# Changing a minibinder against blue-light-activated histidine kinase 1

The starting design was a 64-residue helical minibinder that rested its first and third helices on blue-light-activated histidine kinase 1 from Pseudomonadota.

Target sequence: MVTSLTDDQLRSLLETEEQDMSVVFSDPNVPDNPMIFVSDEFERQTGYTSAEAVGRNCRFLQGPETNPFAIEAIRQGLKAQTRFTIDVLNYRKDGMPFMNRLRIRPIIDGDGRLIFFAGAQNPV

Starting design: SEEEENEELVERYGPLAFEAFIAFMSEDGEDEEAKLAEFEALLAQLPPPMQAFLRQQYEMRRRR

Predicted complex (target, then binder):
């Protein structure tokens, strides 16, 4: 992969309102779109450390009561490379479910190439 | 099985369900009545469990 940005460089891609939120970056140019960065607030909200989360697709946060239609909507939104927000049931490391208001947006470089997705999460 | 039925619905209706999902999203002060009408029209084309899911998404967005 050619996307070896520092944490500070990744944070510079965040919108102002995202700077203090639970945020992730994922790399769609790596098989299965793994997370490459998670914020401190992500760790607090989910109970997973960065070491546990980075390298994995964020679907591991889903569980038995996560609606399959929410899962499909996420897949379609990623495929369309569009900004969208969806409420999806996620599970903390300790098994506690929470409804996650997930906002996803593509990060596109100056050549029009998709380089990352940024995801911002808000428990609702 | 319910899993097999959901997979068929996703495969057959996934793009249309996403179109309906996008239709109710608003990032500005657009006419809520027109957006709701578009949402309802798309919703009517979807199977009931997808309709229920999308209505839940709509209702959750209206809460504070």
């Amino acid at each position: 992969m050619v996307t070896s940005l520092t944490d500070d460089q990744l944070r510079s891609l965040l919108e102002t309102e995202e700077q203090d939120m639970s945020v992730v970056f994922s790399d769609p140019n790596v098989p299965d779109n793994p997370m490459i960065f998670v914020s401190d607030e992500f760790e607090r909200q989910t109970g997973y450390t960065s070491a546990e989360a980075v390298g994995r697709n964020c679907r591991f946060l889903q569980g038995p009561e996560t609606n399959p239609f929410a899962i499909e909507a996420i897949r379609q939104g990623l495929k369309a490379q569009t900004r969208f927000t969806i409420d999806v049931l996620n599970y903390r490391k300790d098994g506690m479910p929470f409804m996650n208001r997930l906002r996803i947006r593509p990060i596109i470089d100056g050549d029009g190439r998709l380089i990352f997705f940024a995801g911002a999460q808000n428990p609702v | 099985s319910e899993e097999e039925e959901n997979e068929e619905l996703v495969e057959r209706y996934g793009p249309l369900a996403f179109e309906a999902f996008i239709a109710f999203m608003s990032e500005d002060g657009e006419d809520e009545e027109a957006k709701l009408a578009e949402f309802e029209a798309l919703l009517a084309q979807l199977p009931p469990p997808m309709q229920a899911f999308l209505r839940q998404q709509y209702e959750m967005r209206r809460r504070r």

The binder's Asn6, Leu9, Val10, Pro49, Met50 and Phe53 gathered around Phe69 on a target helix, and its Phe18 lay farther along that helix. Binder residues Phe21, Gln57, Met60 and Arg61 met the target's strands at Phe84 to Asp87 and Arg101. Throughout, residues numbered up to 64 belong to the binder, and higher numbers to the target.

All structures and effects here came from prediction and computed interface scoring, and none was confirmed by experiment. Each candidate was made from, and compared with, the best design so far, called the parent sequence.

## 1. F18T

F18T, in helix 1, was predicted to impair binding. The phenylalanine had covered target Ala73, Gln76, Gly77 and Thr82, whereas threonine only grazed Gln76. Alanine and glycine leave a shallow hollow on a helix, which threonine was probably too short to fill. Phe18 stayed.

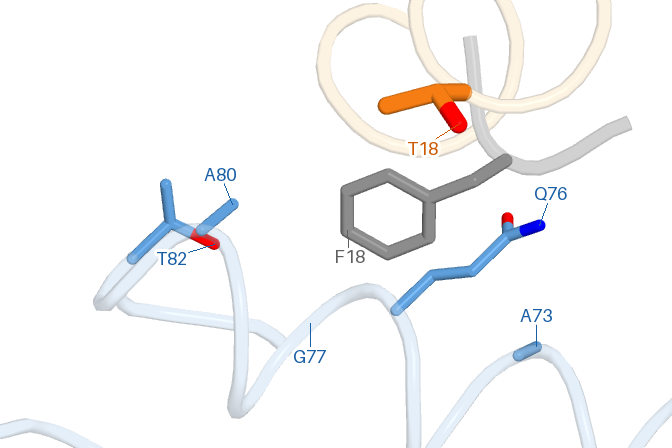
F18T beside target Ala73, Gln76 and Gly77, with the old side chain gray, the new one orange and target residues blue. These views use one predicted model apiece and draw its polar contacts as dashes; the description keeps to bonds found in a majority of the models.

## 2. V10I

V10I, earlier in the same helix, was predicted to improve binding. Isoleucine kept valine's contacts with target Phe69 and Glu72 and also reached Pro68. Its extra carbon plausibly buried more nonpolar surface while preserving the branch near the backbone. This became the parent sequence.

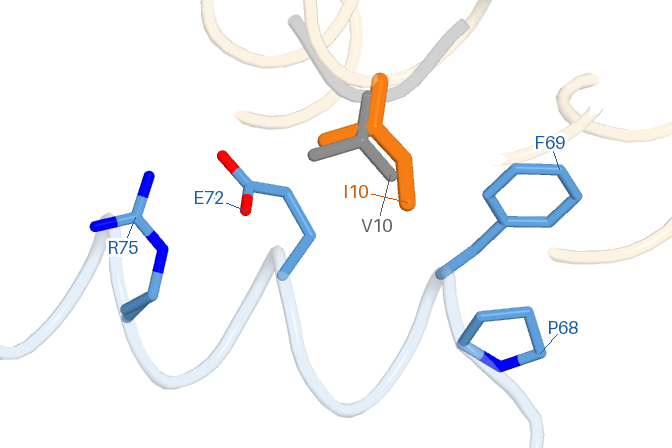
V10I with target Pro68, Phe69, Glu72 and Arg75.

## 3. P49A and F53V

Together, P49A and F53V in helix 3 were predicted to weaken binding greatly. Pro49 had touched target Phe69, and Phe53 had lain against Asn67, Phe69 and Ala70. The candidate could not be placed reliably on the target. Shrinking both side chains may have stripped away too much of the cover around Phe69, and neither change was kept.

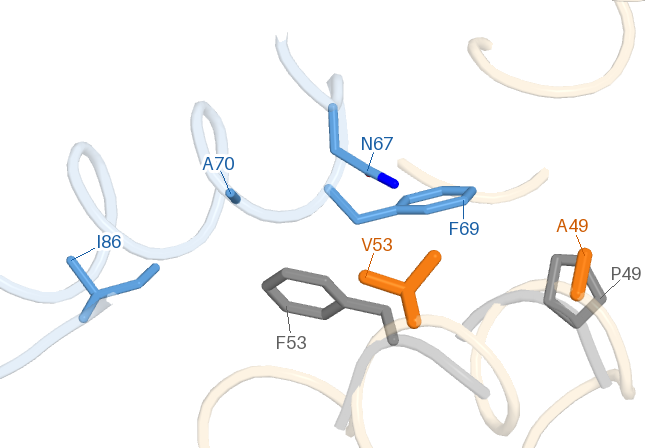
P49A and F53V with target Asn67, Phe69, Ala70 and Ile86.

## 4. R64P

With R64P at the binder's C-terminus, predicted binding was essentially unchanged. Arginine had only brushed target Arg101, and proline made no lasting contact, so there was apparently little to lose. The parent sequence stood.

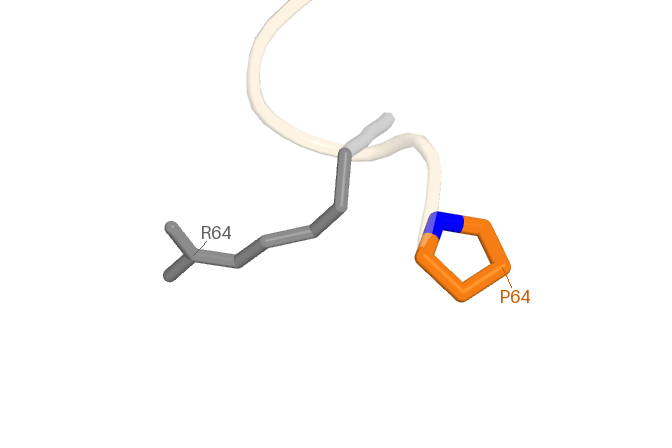
R64P, with the old binder laid onto the new pose and no target residue near enough to draw.

## 5. I10T and M60A

The candidate carrying I10T in helix 1 and M60A in helix 3 was inferior by the score and was dropped. Threonine retained target Glu72 but lost Pro68 and Phe69, as might suit a smaller, more polar side chain. Ala60 kept the backbone hydrogen bond to Arg101 but gave up methionine's packing on Asp87. Either loss could have outweighed a new contact between Phe53 and target Ile86.

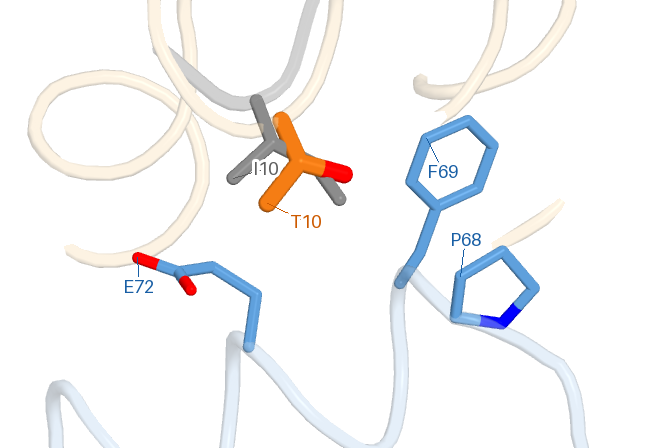
I10T with target Pro68, Phe69 and Glu72.

## 6. L9E, I10L and Q57W

Combining L9E and I10L in helix 1 with Q57W in helix 3 was expected to reduce affinity sharply. Glu9 all but lost leucine's contact with target Phe69, while Leu10 kept isoleucine's partners. Gln57 had packed on Asp87 and hydrogen-bonded to its backbone. Tryptophan instead bonded to the Thr85 backbone and lay on Ala73, Phe84 and Ile86.

The binder shifted, with Phe21 losing Phe84 and Ile86, and Phe18 losing Gly77. The bulky indole may have displaced Phe21, though a charge beside Phe69 could also have hurt. None of the three was retained.

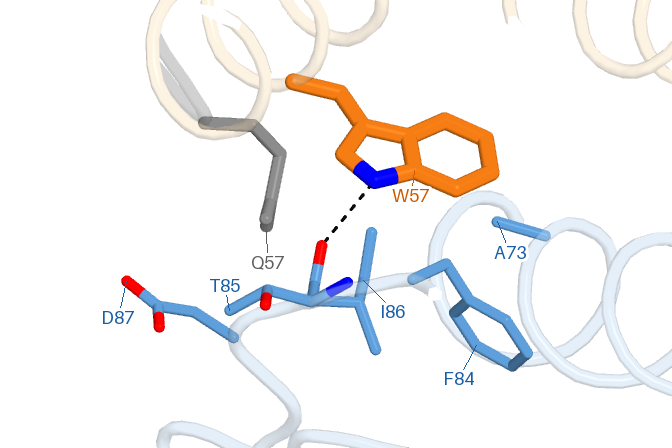
Q57W with target Ala73 and Phe84 through Asp87.

## 7. N6F and F18W

N6F and F18W, both in helix 1, were predicted to impair binding severely. Position 6 still met target Pro68 and Phe69, and position 18 still met Ala73, Gln76 and Gly77, so the contacts did not explain the result. The larger rings may have fitted poorly, and the parent sequence was left as it was.

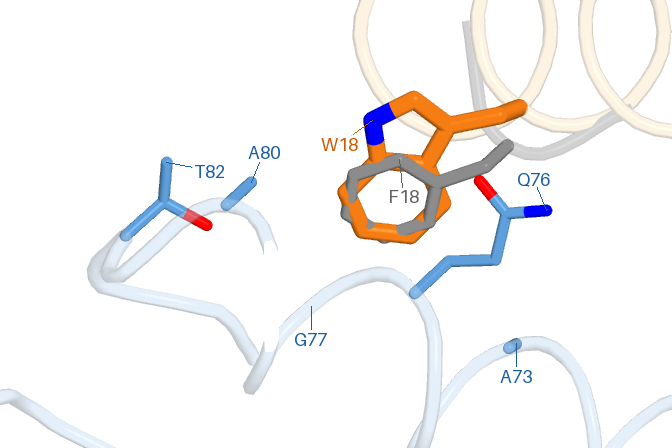
F18W with target Ala73, Gln76, Gly77, Ala80 and Thr82.

## 8. M25S and S26G

Predicted binding was improved by M25S and S26G, where helix 1 runs into a loop. Neither position held a steady contact with the target before or after, leaving the gain unexplained. Glycine often eases the turn out of a helix, so an indirect effect was possible. Both changes were carried forward.

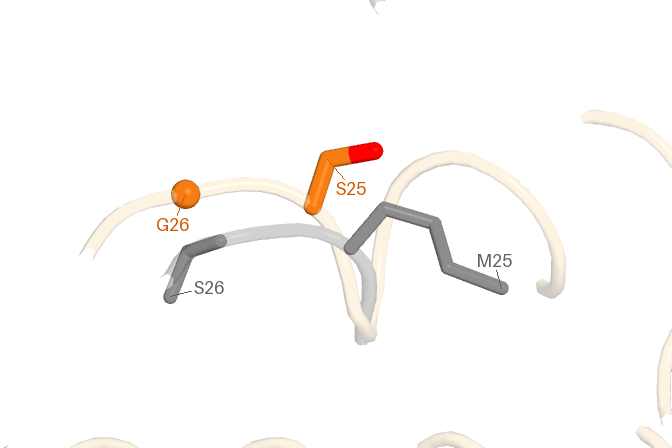
M25S and S26G, with no target residue close enough to show.

## 9. L9Y

L9Y in helix 1 left predicted binding about the same. Tyrosine lay against target Phe69 as leucine had, with no new partner. The position seemed to accept either an aliphatic or an aromatic surface, and Leu9 remained.

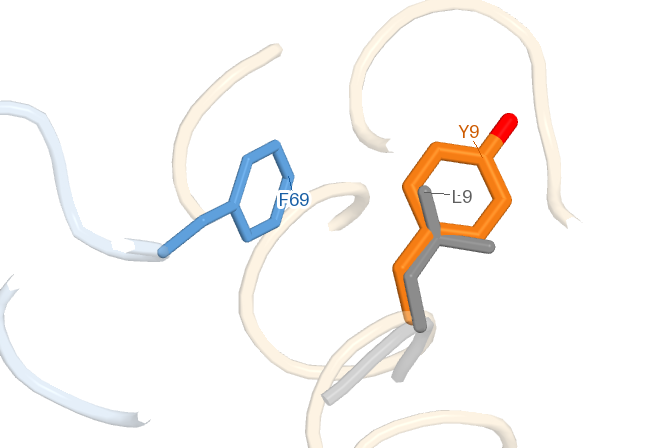
L9Y beside target Phe69.

## 10. N6P and F18S

The helix 1 pair N6P and F18S was predicted to weaken binding markedly and was not kept. Proline preserved the contacts with target Pro68 and Phe69, but serine lost Ala73 and Gly77, holding only Gln76. Ile10 also slipped off Pro68. The loss at position 18 resembled that in candidate 1, although proline, which lacks a backbone NH, may also have disturbed the helix.

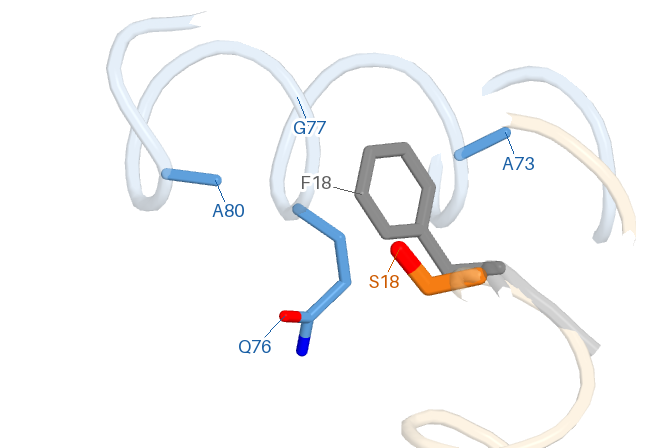
F18S with target Ala73, Gln76, Gly77 and Ala80.

## 11. F53G and R64K

F53G in helix 3 and R64K at the terminus were far inferior by the score. No dependable pose emerged, and both were discarded. Glycine removed the ring that had covered target Asn67, Phe69 and Ala70, and it also tends to destabilize helices. Since Arg64 scarcely reached Arg101 and had tolerated proline, F53G was the likelier cause.

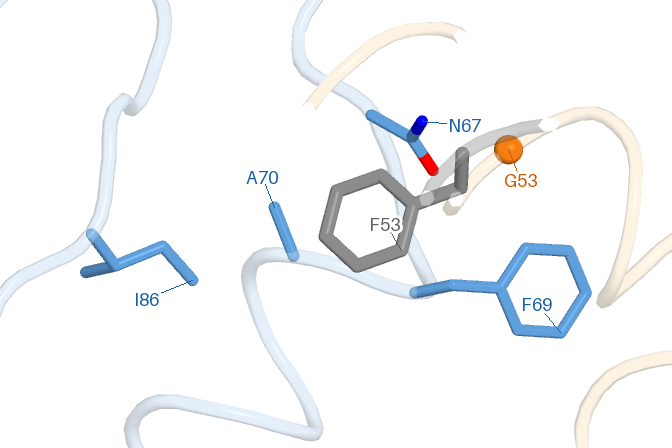
F53G with target Asn67, Phe69, Ala70 and Ile86.

## 12. I10L

On its own, I10L in helix 1 was expected to reduce affinity. Leucine held target Phe69 and Glu72 but missed Pro68, and neighboring Leu9 lost Phe69. The two isomers differ in where they branch, which suggested that shape mattered here as well as hydrophobicity. Ile10 stayed.

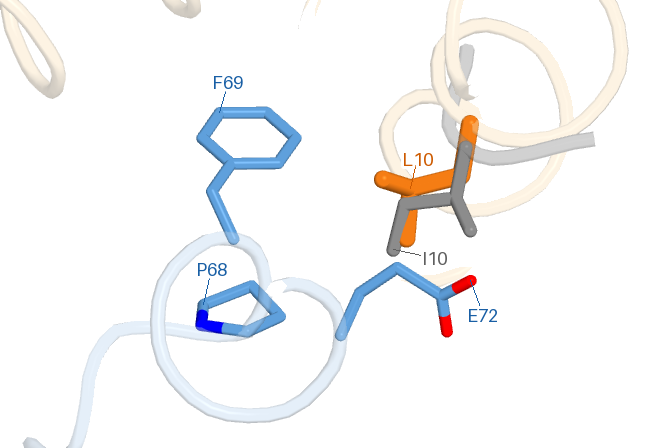
I10L with target Pro68, Phe69 and Glu72.

## 13. L9D and F53L

With L9D in helix 1 and F53L in helix 3, predicted binding was greatly reduced. Both original residues had pressed against target Phe69, and the candidate had no trustworthy placement. Aspartate is costly to bury against a ring, and leucine lacks phenylalanine's flat face. Their shares could not be separated, and neither was adopted.

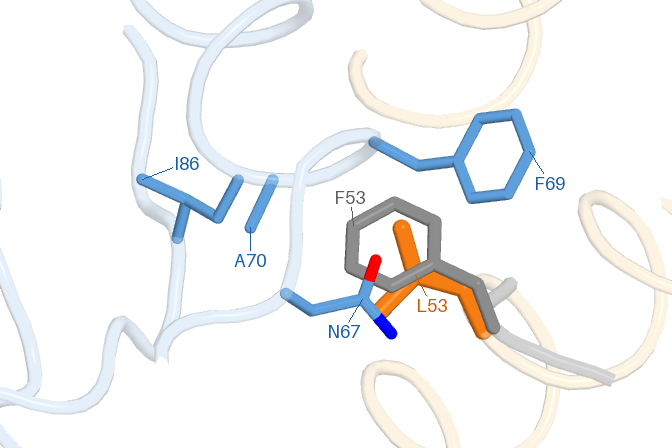
F53L with target Asn67, Phe69, Ala70 and Ile86.

## 14. F21W and R61W

F21W in helix 1 and R61W in helix 3 left predicted binding practically unchanged. Trp21 kept target Ile86 and traded Phe84 for a hydrogen bond to the Thr85 backbone. Arg61 had packed on Thr85 and bonded to that backbone, uncomfortably near the positive Arg101. Trp61 shed both the Thr85 contacts and the charge, only skimming Arg101.

Elsewhere, Pro15 gained Gln76, Phe18 gained Phe84 and Gln57 gained Ile86. Gains and losses may have cancelled, and the parent sequence was retained.

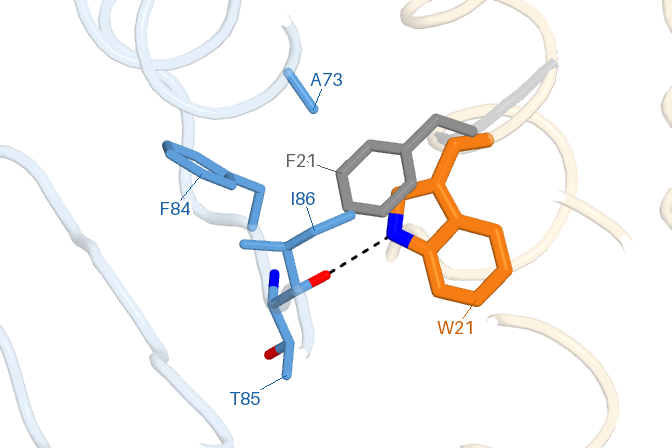
F21W with target Ala73, Phe84, Thr85 and Ile86.

## 15. Y58R and R61L

Y58R and R61L, both in helix 3, were predicted to strengthen binding. Position 58 had no steady target contact with either residue. Leu61 gave up arginine's hydrogen bond but packed on both Thr85 and Arg101. Removing charge repulsion while keeping the packing, which tryptophan had not managed, was a plausible explanation, though Y58R could have contributed. Both entered the parent sequence.

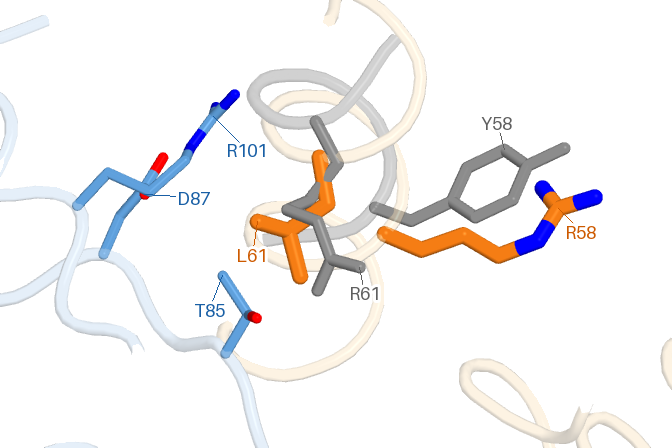
R61L and Y58R with target Thr85, Asp87 and Arg101.

## 16. M50D and R64W

M50D in helix 3, with R64W at the terminus, was predicted to impair binding heavily. Met50 had lain against target Phe69, while Arg64 hardly touched Arg101. The candidate's position on the target was uncertain. A carboxylate in the nonpolar cluster was a likely culprit, but crowding by tryptophan could not be excluded. Both were set aside.

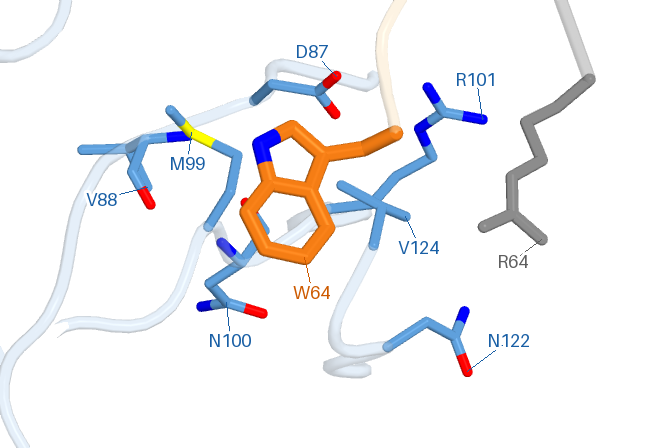
R64W laid onto the earlier design's pose, near target residues including Asp87, Met99 and Arg101.

## 17. E2Q, A23V and E30G

E2Q and A23V in helix 1, with E30G in the following loop, were expected to enhance affinity. None of these positions touched the target steadily, before or after. However, Phe18 gained target Ala80, Phe21 gained Ala73, and Ser25 formed a backbone-to-backbone hydrogen bond with Thr85. The changes may have let helix 1 settle more closely, though none could be credited alone. All three were kept.

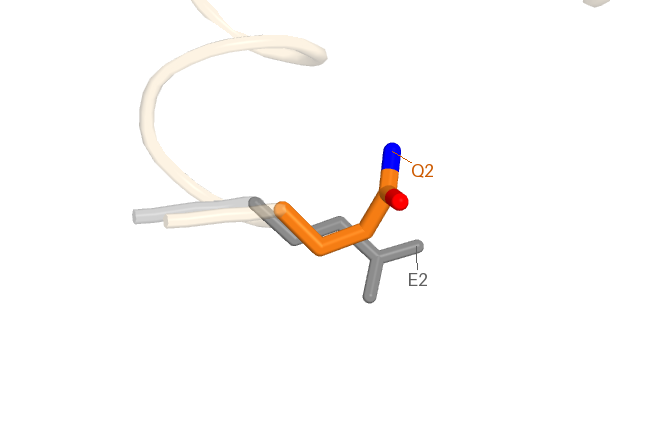
E2Q, with no target residue within drawing range.

## The final design

Candidate 17 was the best overall, far superior to the start by the score, with a confidently predicted interface. It carried E2Q, V10I, A23V, M25S, S26G, E30G, Y58R and R61L.

Final sequence: SQEEENEELIERYGPLAFEAFIVFSGEDGGDEEAKLAEFEALLAQLPPPMQAFLRQQREMLRRR

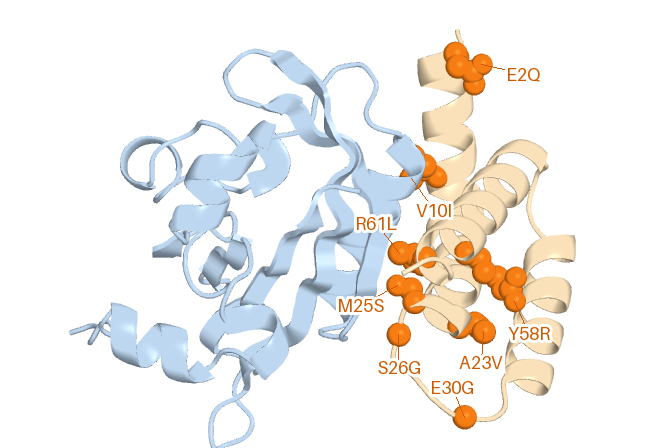
The final complex, with the target pale blue, the binder pale orange and side chains that differ from the start as orange spheres.

## What this target wants

The predictions favored a close, largely nonpolar enclosure of target Phe69, formed by binder Asn6, Leu9, Ile10, Pro49, Met50 and Phe53. Isoleucine was the best residue tried at position 10, and position 9 accepted leucine or tyrosine. Every candidate that shrank Phe53 or put an acid at 9 or 50 fared much worse, though each carried other changes.

Over target Ala73 and Gly77, they favored phenylalanine at position 18. Small polar residues lost coverage, and tryptophan, tried only alongside N6F, added no contacts.

Along the strands, the preferred arrangement had an aromatic residue at 21 against Ile86, Gln57 and Met60 at Asp87, and Ser25 hydrogen-bonded to the Thr85 backbone. An uncharged leucine at 61 appeared to suit Thr85 and Arg101. Changes away from direct contact also helped, for less certain reasons.

On these predictions, a design should avoid charge or gaps around Phe69, a small side chain at 18, and probably both a bulky ring at 57 and a positive charge at 61 facing Arg101.